# Varying an antibody Fv against a HicB-like antitoxin

The starting design is an antibody Fv set against the HicB-like antitoxin of toxin-antitoxin system domain-containing protein from Companilactobacillus mishanensis. Every structure and outcome here comes from computation, with nothing measured in an assay.

Target sequence: MKAVYPVTMIKCDRDYSPYYINIPDFDFSFHAENIVDAMETARQNICKRIMKLNREGKVIPKSNSIIPTTYQSDIITLIDIDTDKYLNLPEKKRFKVMF

Starting Fv: VH: QVQLQQSGPGLVKPSGTLSLTCAVSGASITDGFEWSWVRQSPGRGLEWIGGIGPSGRAYYSPSLKSRVTMSVDQPKNQFSLHLTSVTAADTAVYYCARLQLPEDYWGQGTLVTVSS VL: DIQLTQSPSSLSVSVGDRVTITCRASQAIRIFLAWYQQKPGKAPKLLLYAASKLASGVPSRFSGSGSGTDFTLTISSLQPEDFATYYCQHYLRLEFFGGGTKVEIK

Computed backbone of the complex, before any changes:
Amino acid sequence: MKAVYPVTMIKCDRDYSPYYINIPDFDFSFHAENIVDAMETARQNICKRIMKLNREGKVIPKSNSIIPTTYQSDIITLIDIDTDKYLNLPEKKRFKVMF
Amino acid sequence: QVQLQQSGPGLVKPSGTLSLTCAVSGASITDGFEWSWVRQSPGRGLEWIGGIGPSGRAYYSPSLKSRVTMSVDQPKNQFSLHLTSVTAADTAVYYCARLQLPEDYWGQGTLVTVSS
Amino acid sequence: DIQLTQSPSSLSVSVGDRVTITCRASQAIRIFLAWYQQKPGKAPKLLLYAASKLASGVPSRFSGSGSGTDFTLTISSLQPEDFATYYCQHYLRLEFFGGGTKVEIK
């Protein structure tokens, strides 16, 4: 399954993991050390949540390219995902991206 | 089904070190994005002590930073709190938690009393 | 740092009453405010996040509103299990908590 979802990021005043990431379509948020880690973590967790929803027979959020309303200082990007590519990644590689 | 189970002594002498451990089940410690310690006393209410992020780095409340350390034991799937040079003002119920909204998971709480 | 001021510090109320609790932030925090309920001897439990979104399993009599600096938690018709202490929390930075509001039986 291939899709895109918007992701918003706010740089917080924190000593570590200063980016606060929100994924509106999945009501999911986390902190990240940098933008690259934020994007990859978002991709992995979107795929994980899609597979969980599928196993539970629940509705999967449709692909969404609509940019959410946010502050001018926020970082906004669209994250592409491919659940087939996620399933082909070794468990160690997904873990290693987290440092 | 994430569960947090606390352990550690409930009585600490003044000037001593408060040490608590939180065992995580139902998830790997490395799957969470921030693991926290929070304490509660009648005079101060809920107070965030610090957290450990996905990188394994810890971040502490400015008011406690000089006396607090946190660590992760990945093989045991646990994280720990150490607070040095304790006084009666550190008497509180201590909670470990994962406060990664929209979900919250809390340990059962540990009353730690600082008394001679 | 951000300070959260709750009011009132305590309420004496009856079952069926409409309860309103406020939380004021010392700086604008957009909608990044959560509400927790805590009963004696128990850990806090998340009620609301993003100022107004109900956490899973929370009854619809709980509602939240506000953005920026002024936030409100409302219980439309208080139930016996709602006697507790309520805390607001800012969750973007340093996990700041308000001082709490104790809701007790009249």

Numbering is sequential along each chain. H: and L: mark the antibody's heavy and light chains, and unprefixed numbered residues belong to the target.

The heavy chain lies across the target's Arg14 to Tyr16 loop and reaches the strand bearing Asp27 and Phe28. The light chain covers Ile10, Cys12 and Tyr20, while salt bridges join H:Glu34 to Arg14, H:Arg57 to Glu33, L:Arg30 to Asp74 and L:Lys53 to Asp27. Each variant is compared with the baseline, the best design so far.

## Arginine in place of H:Glu34, phenylalanine in place of L:Tyr49

H:Glu34 pairs with Arg14, and L:Tyr49 rests on Asp27 and hydrogen-bonds to it. The calculation strongly disfavors this variant. No reliable pose emerges, plausibly because one mutation sets two positive charges together and the other removes a hydrogen-bonding hydroxyl.

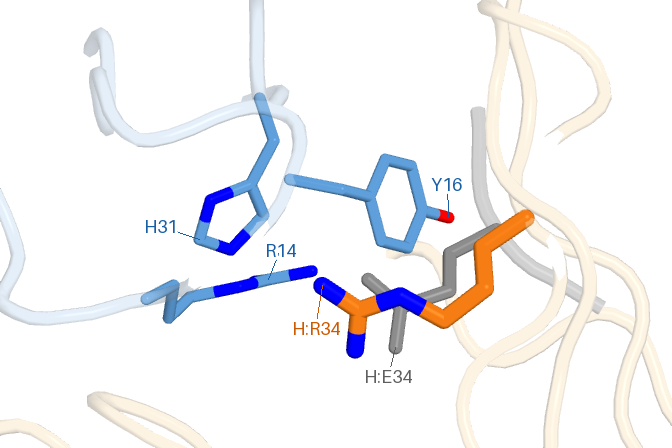
Arginine in place of H:Glu34 near Arg14, Tyr16 and His31, with the old side chain gray, the new one orange and target residues blue. In every panel, a dashed line is a polar contact in that particular model; a bond that most other predictions lack is treated as absent in the text.

## Tyrosine in place of H:Ile52, serine in place of L:Phe32, threonine in place of L:Tyr49, valine in place of L:Tyr91

H:Ile52 grazes Tyr16, L:Phe32 covers Ile10 and Tyr20, L:Tyr49 holds Asp27, and L:Tyr91 leans on Tyr20. The predicted effect is negative. L:Val91 keeps Tyr20 and bonds to His31 through its backbone, but L:Ser32 only brushes Ile10, and H:Tyr52 and L:Thr49 find no stable partner. Shrinking three aromatic side chains probably sacrifices too much packing.

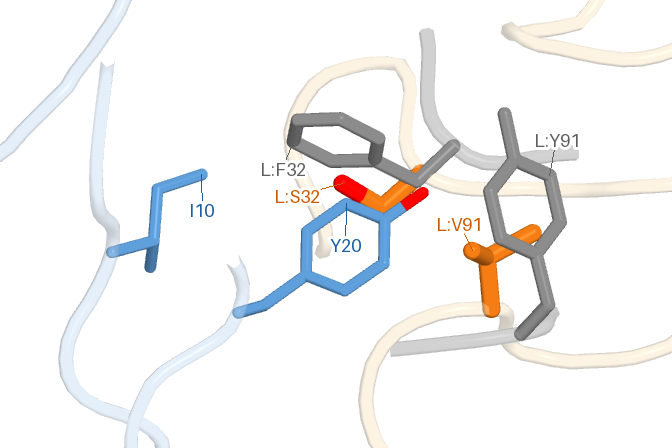
Serine in place of L:Phe32 and valine in place of L:Tyr91, with Ile10 and Tyr20.

## Tyrosine in place of H:Phe33, glutamate in place of H:Leu101

H:Phe33 sits against Phe28, while H:Leu101 hardly reaches Ser29. This pair is disfavored. H:Tyr33 adds contact with Arg49 and H:Glu101 hydrogen-bonds to Ser29, but the pose shifts and H:Tyr59 leaves Asp15. The new bond may not repay the cost of bringing a charge into the interface.

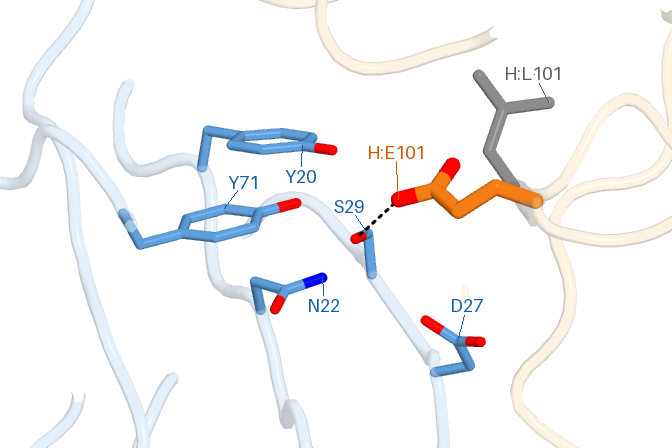
Glutamate in place of H:Leu101 near Asp27 and Ser29, with the old binder overlaid on the new pose.

## Aspartate in place of H:Ser28, methionine in place of H:Tyr59, isoleucine in place of H:Leu101, serine in place of L:Arg93

H:Ser28 has no stable partner, H:Tyr59 lies on Asp15 and Tyr16, H:Leu101 skims Ser29, and L:Arg93 meets Cys12 and Asp13. The calculation favors the set, and all four mutations enter the baseline.

H:Met59 extends the packing to Arg14, the H:Ile101 backbone bonds to Ser29, and H:Asp28 stays free. L:Ser93 keeps Cys12, hydrogen-bonds to the Asp13 backbone and uses its own backbone to bond with Arg14. A closer fit around this loop may explain the gain, though no single mutation can be credited.

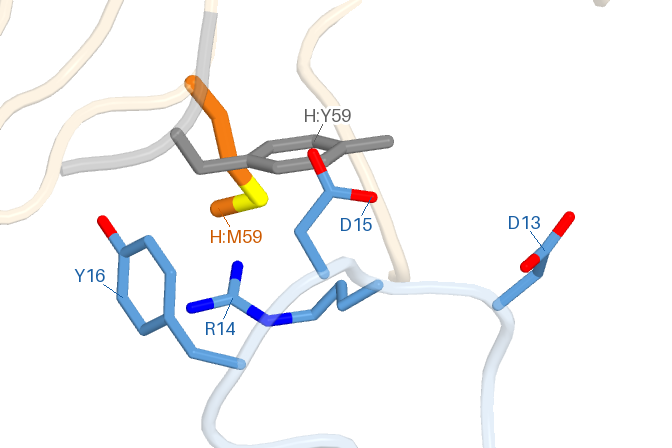
Methionine in place of H:Tyr59, with the loop from Asp13 to Tyr16.

## Glycine in place of H:Asp31, threonine in place of H:Gln100, serine in place of H:Ile101, threonine in place of L:Ile31

H:Asp31 grazes Met98 and Phe99, H:Gln100 and H:Ile101 hydrogen-bond with Ser29, and L:Ile31 touches Tyr71. Here the predicted effect is strongly negative.

H:Gly31 just reaches Thr41, H:Thr100 merely skims Ser29, H:Ser101 pairs backbones with Ser29, and L:Thr31 keeps Tyr71. The pose moves, parting H:Pro102 from Asp27, L:Arg30 from the Gln72 backbone and L:Leu92 from Ile10. These wider losses may be the cause.

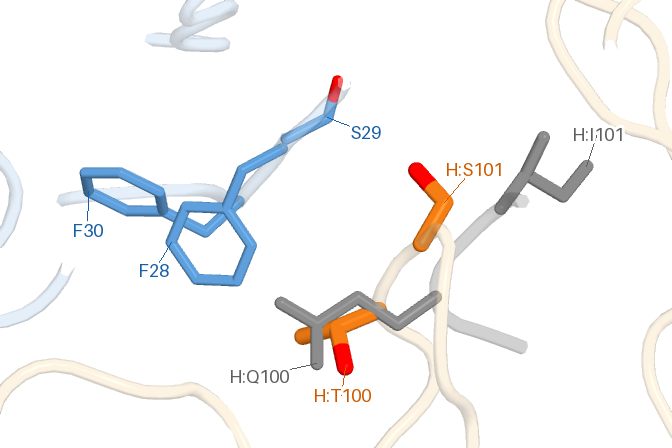
Serine in place of H:Ile101 and threonine in place of H:Gln100, with Phe28, Ser29 and Phe30.

## Isoleucine in place of L:Phe32, glutamine in place of L:Ala55

L:Phe32 spans Ile10 and Tyr20, whereas L:Ala55 has no lasting contact. This variant is favored and becomes the baseline. L:Ile32 retains Ile10, L:Tyr91 now settles on Tyr20, and L:Gln55 stays clear of the target. Isoleucine may leave room for the neighboring ring while supplying hydrophobic bulk that the earlier serine lacks.

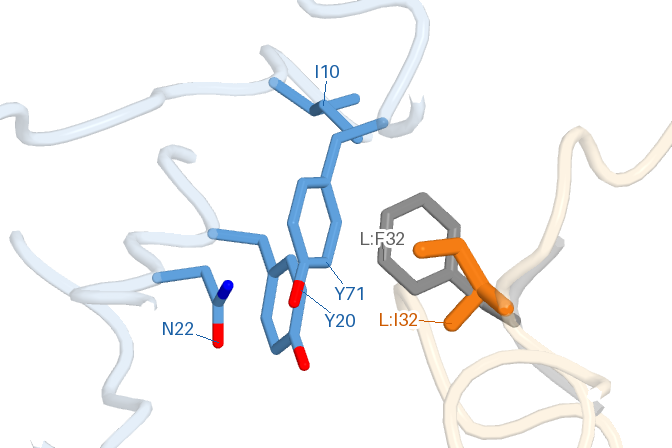
Isoleucine in place of L:Phe32, with Ile10, Tyr20, Asn22 and Tyr71.

## Tryptophan in place of H:Asp31 and H:Gly53, phenylalanine in place of L:Lys53, arginine in place of L:Ser93

H:Asp31 and H:Gly53 lightly touch Lys96 and Tyr16, respectively. L:Lys53 bonds to Asp27 and Tyr71, and L:Ser93 nestles against Cys12 and Arg14. The combination is heavily disfavored.

H:Trp31 finds Phe95, H:Trp53 covers Tyr16 and Ser17, and L:Arg93 engages Asp13 and Arg14. However, L:Phe53 gives up the Asp27 salt bridge, H:Arg57 loses its backbone bond to Tyr16, and H:Met59 leaves Asp15. The added packing apparently cannot offset these losses.

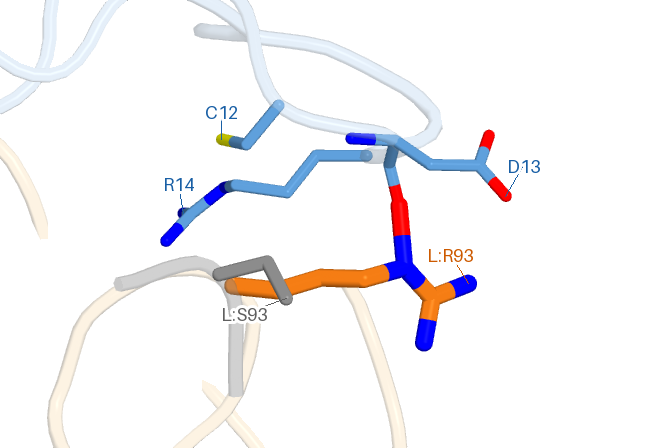
Arginine in place of L:Ser93, with Cys12, Asp13 and Arg14.

## Tyrosine in place of H:Ile101, leucine in place of L:Ser93

H:Ile101 bonds to Ser29 through its backbone, and L:Ser93 fits against Cys12 and Arg14. The predicted effect is large and negative. L:Leu93 packs along Cys12 to Arg14, but neither new residue keeps its backbone hydrogen bond. The pose shifts, and H:Arg57 trades its Tyr16 bond for a Glu33 salt bridge. The extra bulk may push the loops out of position.

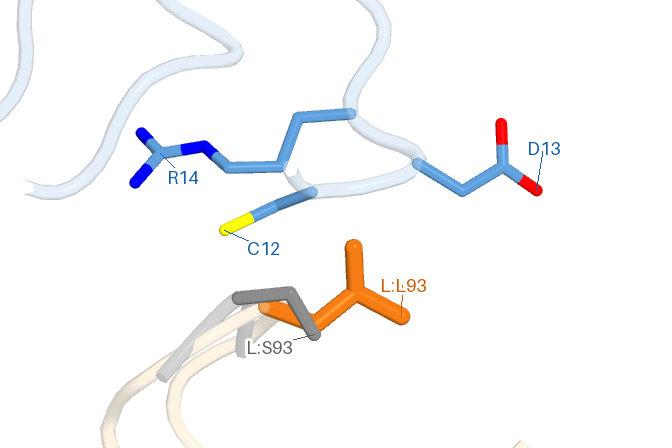
Leucine in place of L:Ser93, with Cys12, Asp13 and Arg14.

## Tyrosine in place of H:Phe33 and L:Arg30, histidine in place of H:Ile101, lysine in place of L:Tyr49

H:Phe33 contacts Phe28, H:Ile101 bonds to Ser29, and L:Tyr49 holds Asp27. L:Arg30 touches Ile10 and bonds with Gln72 and Asp74. The calculation disfavors these mutations.

H:Tyr33 hydrogen-bonds to Lys48 and H:His101 meets Phe28, but L:Lys49 scarcely reaches Asp27. L:Tyr30 packs on Ile10 and Gln72 without arginine's polar bonds, and H:Glu103 loses its salt bridge to Arg49. Giving up those charge pairs probably contributes.

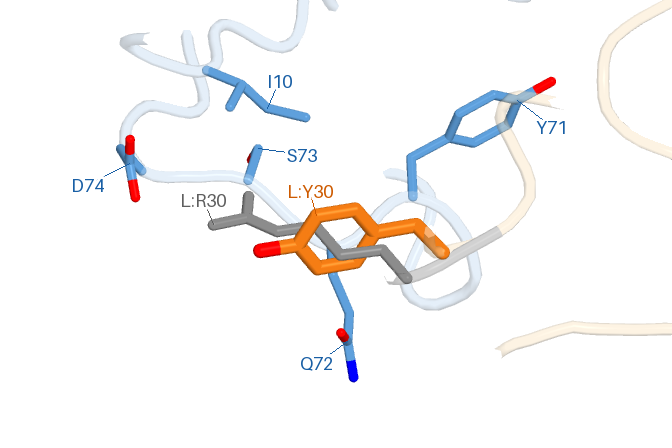
Tyrosine in place of L:Arg30, with Ile10 and Tyr71 through Asp74.

## Lysine in place of H:Asp31, tyrosine in place of H:Pro102

H:Asp31 brushes Lys96, and H:Pro102 rests on Asp27. This variant is strongly disfavored. H:Tyr102 still meets Asp27 and H:Lys31 has no stable partner, while the bonds from H:Ile101 to Ser29 and H:Glu103 to Arg49 disappear. Proline's rigid ring may be what positions both neighbors.

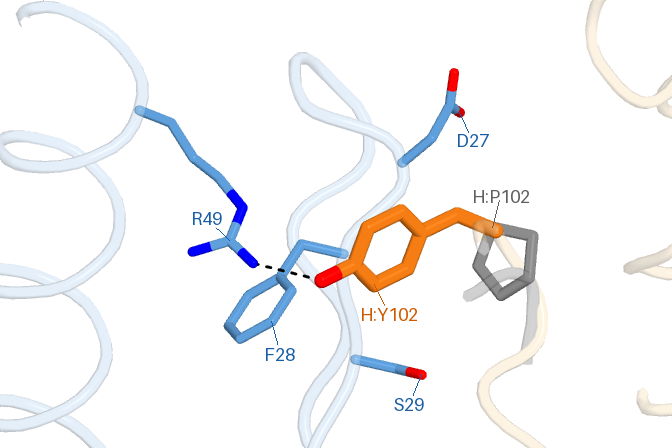
Tyrosine in place of H:Pro102, with Asp27, Phe28, Ser29 and Arg49.

## Proline in place of L:Ile31 and L:Tyr49

L:Ile31 lies against Thr70 and Tyr71, and L:Tyr49 bonds to Asp27. The predicted effect is negative. L:Pro31 keeps only Tyr71, and L:Pro49 has no lasting contact. Although the heavy chain gains packing on Phe28, losing the tyrosine's grip and constraining the backbone likely cost more.

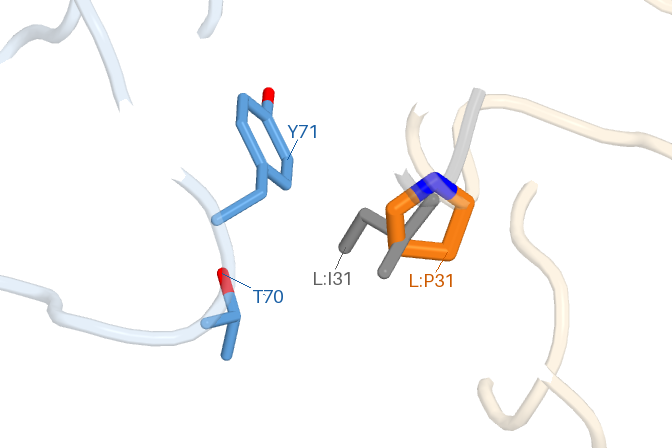
Proline in place of L:Ile31, with Thr70 and Tyr71.

## Aspartate in place of L:Ala50, glycine in place of L:Ser93

L:Ala50 skims Tyr71, while L:Ser93 touches Cys12 and Arg14. The pair is disfavored by the calculation. L:Asp50 lands near Asp27, where like charges probably repel. L:Gly93 preserves the backbone bond to Arg14 but loses serine's packing.

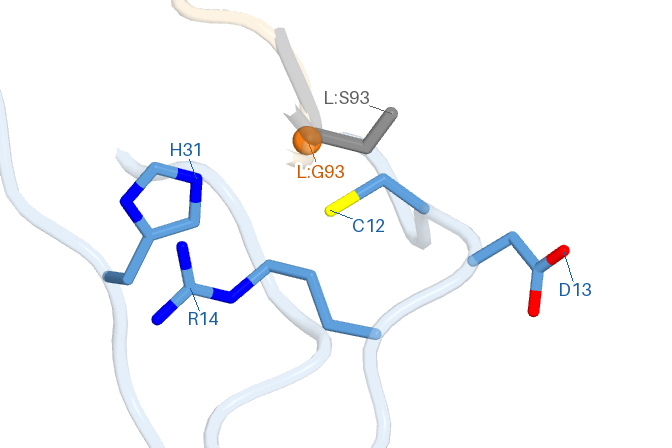
Glycine in place of L:Ser93, with Cys12, Asp13, Arg14 and His31.

## Proline in place of H:Arg57, tyrosine in place of H:Glu103

H:Arg57 hydrogen-bonds to Tyr16 and the Asp15 backbone, and H:Glu103 pairs with Arg49. Together they have a negative predicted effect. H:Pro57 holds Tyr16 but not Asp15, and H:Tyr103 finds no partner. In the shifted pose, H:Asp31 pairs with Lys48, but H:Glu34 loses its bridge to Arg14. Leaving both target arginines without their bridges is a likely cost.

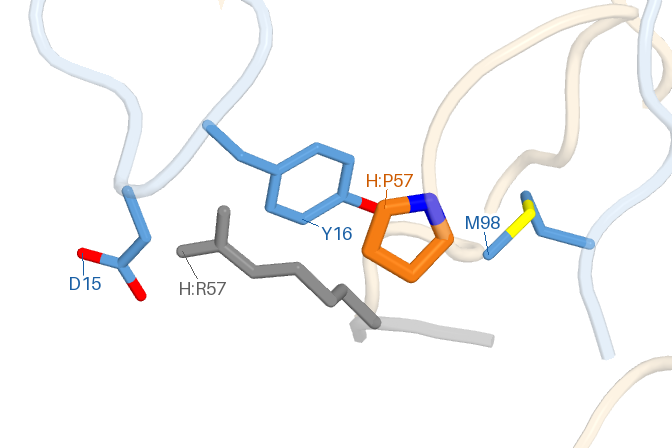
Proline in place of H:Arg57, with Asp15, Tyr16 and Met98.

## Aspartate in place of H:Gln100, valine in place of L:Leu92

H:Gln100 bonds to the Ser29 backbone, while L:Leu92 covers Ile10, Cys12 and Tyr20 and bonds to His31. The calculation disfavors this variant. H:Asp100 only grazes Ser29 through His31, and the shorter L:Val92 misses Ile10. Thinner hydrophobic packing may be responsible, along with a broken bridge from L:Lys53 to Asp27 and H:Arg98 drawing near the similarly charged Arg49.

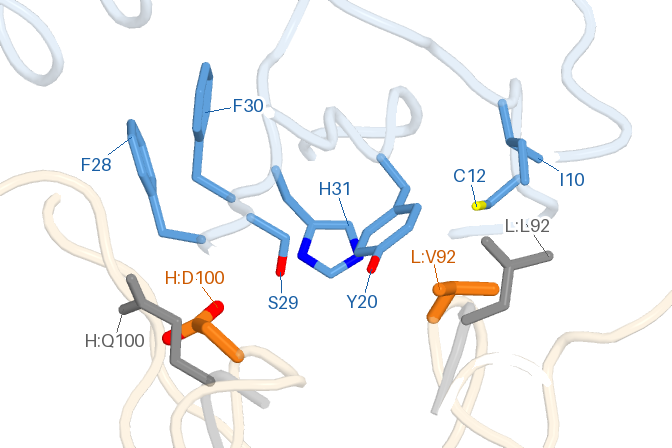
Valine in place of L:Leu92 and aspartate in place of H:Gln100, with Ile10, Cys12, Tyr20 and Phe28 through His31.

## Glycine in place of H:Asp31, phenylalanine in place of H:Gly53, serine in place of H:Met59, threonine in place of H:Gln100

H:Asp31 and H:Gly53 make glancing contact with Lys96 and Tyr16, respectively. H:Met59 lies along Arg14 to Tyr16, and H:Gln100 bonds to Ser29. The predicted effect is positive, and all four are kept.

H:Phe53 packs against Tyr16, Pro18, His31, Ala32 and Glu33, plausibly filling space that glycine leaves empty. H:Ser59 hydrogen-bonds to Arg14, H:Thr100 meets Phe28 and Phe30, and H:Gly31 grazes Thr41. Nearby, H:Trp48 reaches Arg14 and H:Ser55 bonds to Glu33. H:Gly31 and H:Thr100 also appear in a strongly disfavored variant, and H:Trp53 in another, so the accompanying mutations seem to matter.

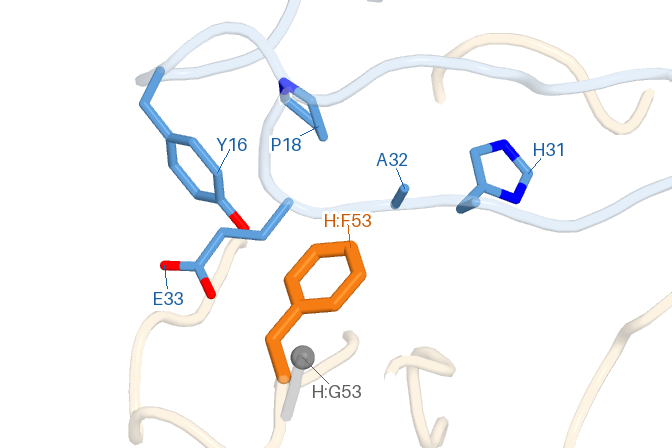
Phenylalanine in place of H:Gly53, with Tyr16, Pro18, His31, Ala32 and Glu33, and the old binder overlaid on the new pose.

## The resulting design and the target's preferences

This last variant is the best overall, strongly favored over the start and modelled with a confident interface. It carries the new residues H:Asp28, H:Gly31, H:Phe53, H:Ser59, H:Thr100, H:Ile101, L:Ile32, L:Gln55 and L:Ser93.

Final Fv: VH: QVQLQQSGPGLVKPSGTLSLTCAVSGADITGGFEWSWVRQSPGRGLEWIGGIFPSGRASYSPSLKSRVTMSVDQPKNQFSLHLTSVTAADTAVYYCARLTIPEDYWGQGTLVTVSS VL: DIQLTQSPSSLSVSVGDRVTITCRASQAIRIILAWYQQKPGKAPKLLLYAASKLQSGVPSRFSGSGSGTDFTLTISSLQPEDFATYYCQHYLSLEFFGGGTKVEIK

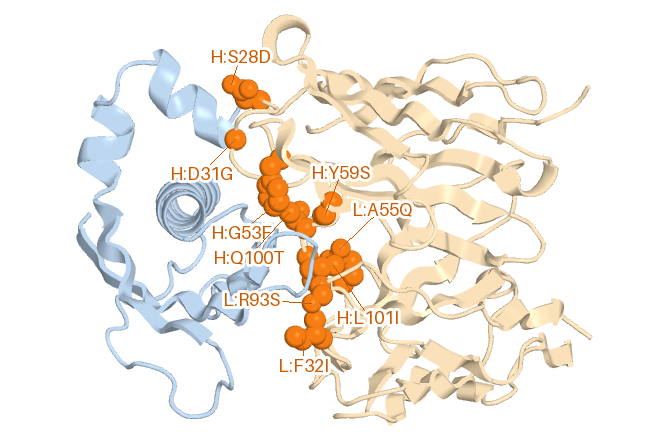
The final complex, with the target pale blue, the binder pale orange and side chains that differ from the start as orange spheres.

The predictions favor hydrophobic cover on three patches: H:Phe53 near Tyr16 and Pro18, H:Phe33 and H:Thr100 on Phe28 and Phe30, and L:Ile32, L:Tyr91 and L:Leu92 around Ile10 and Tyr20. They also favor matched polar partners, with H:Glu34 and H:Ser59 for Arg14, H:Glu103 for Arg49, and L:Tyr49 and L:Lys53 for Asp27. Backbone bonds to Ser29 and Arg14 come from H:Ile101 and L:Ser93, and H:Pro102 may steady its loop.

The calculation disfavors variants that put like charges beside Arg14 or Asp27, replace L:Tyr49, enlarge L:Ser93, or place aromatic rings at H:Ile101 or H:Pro102. Because every variant combines mutations, these preferences remain inferences about individual positions.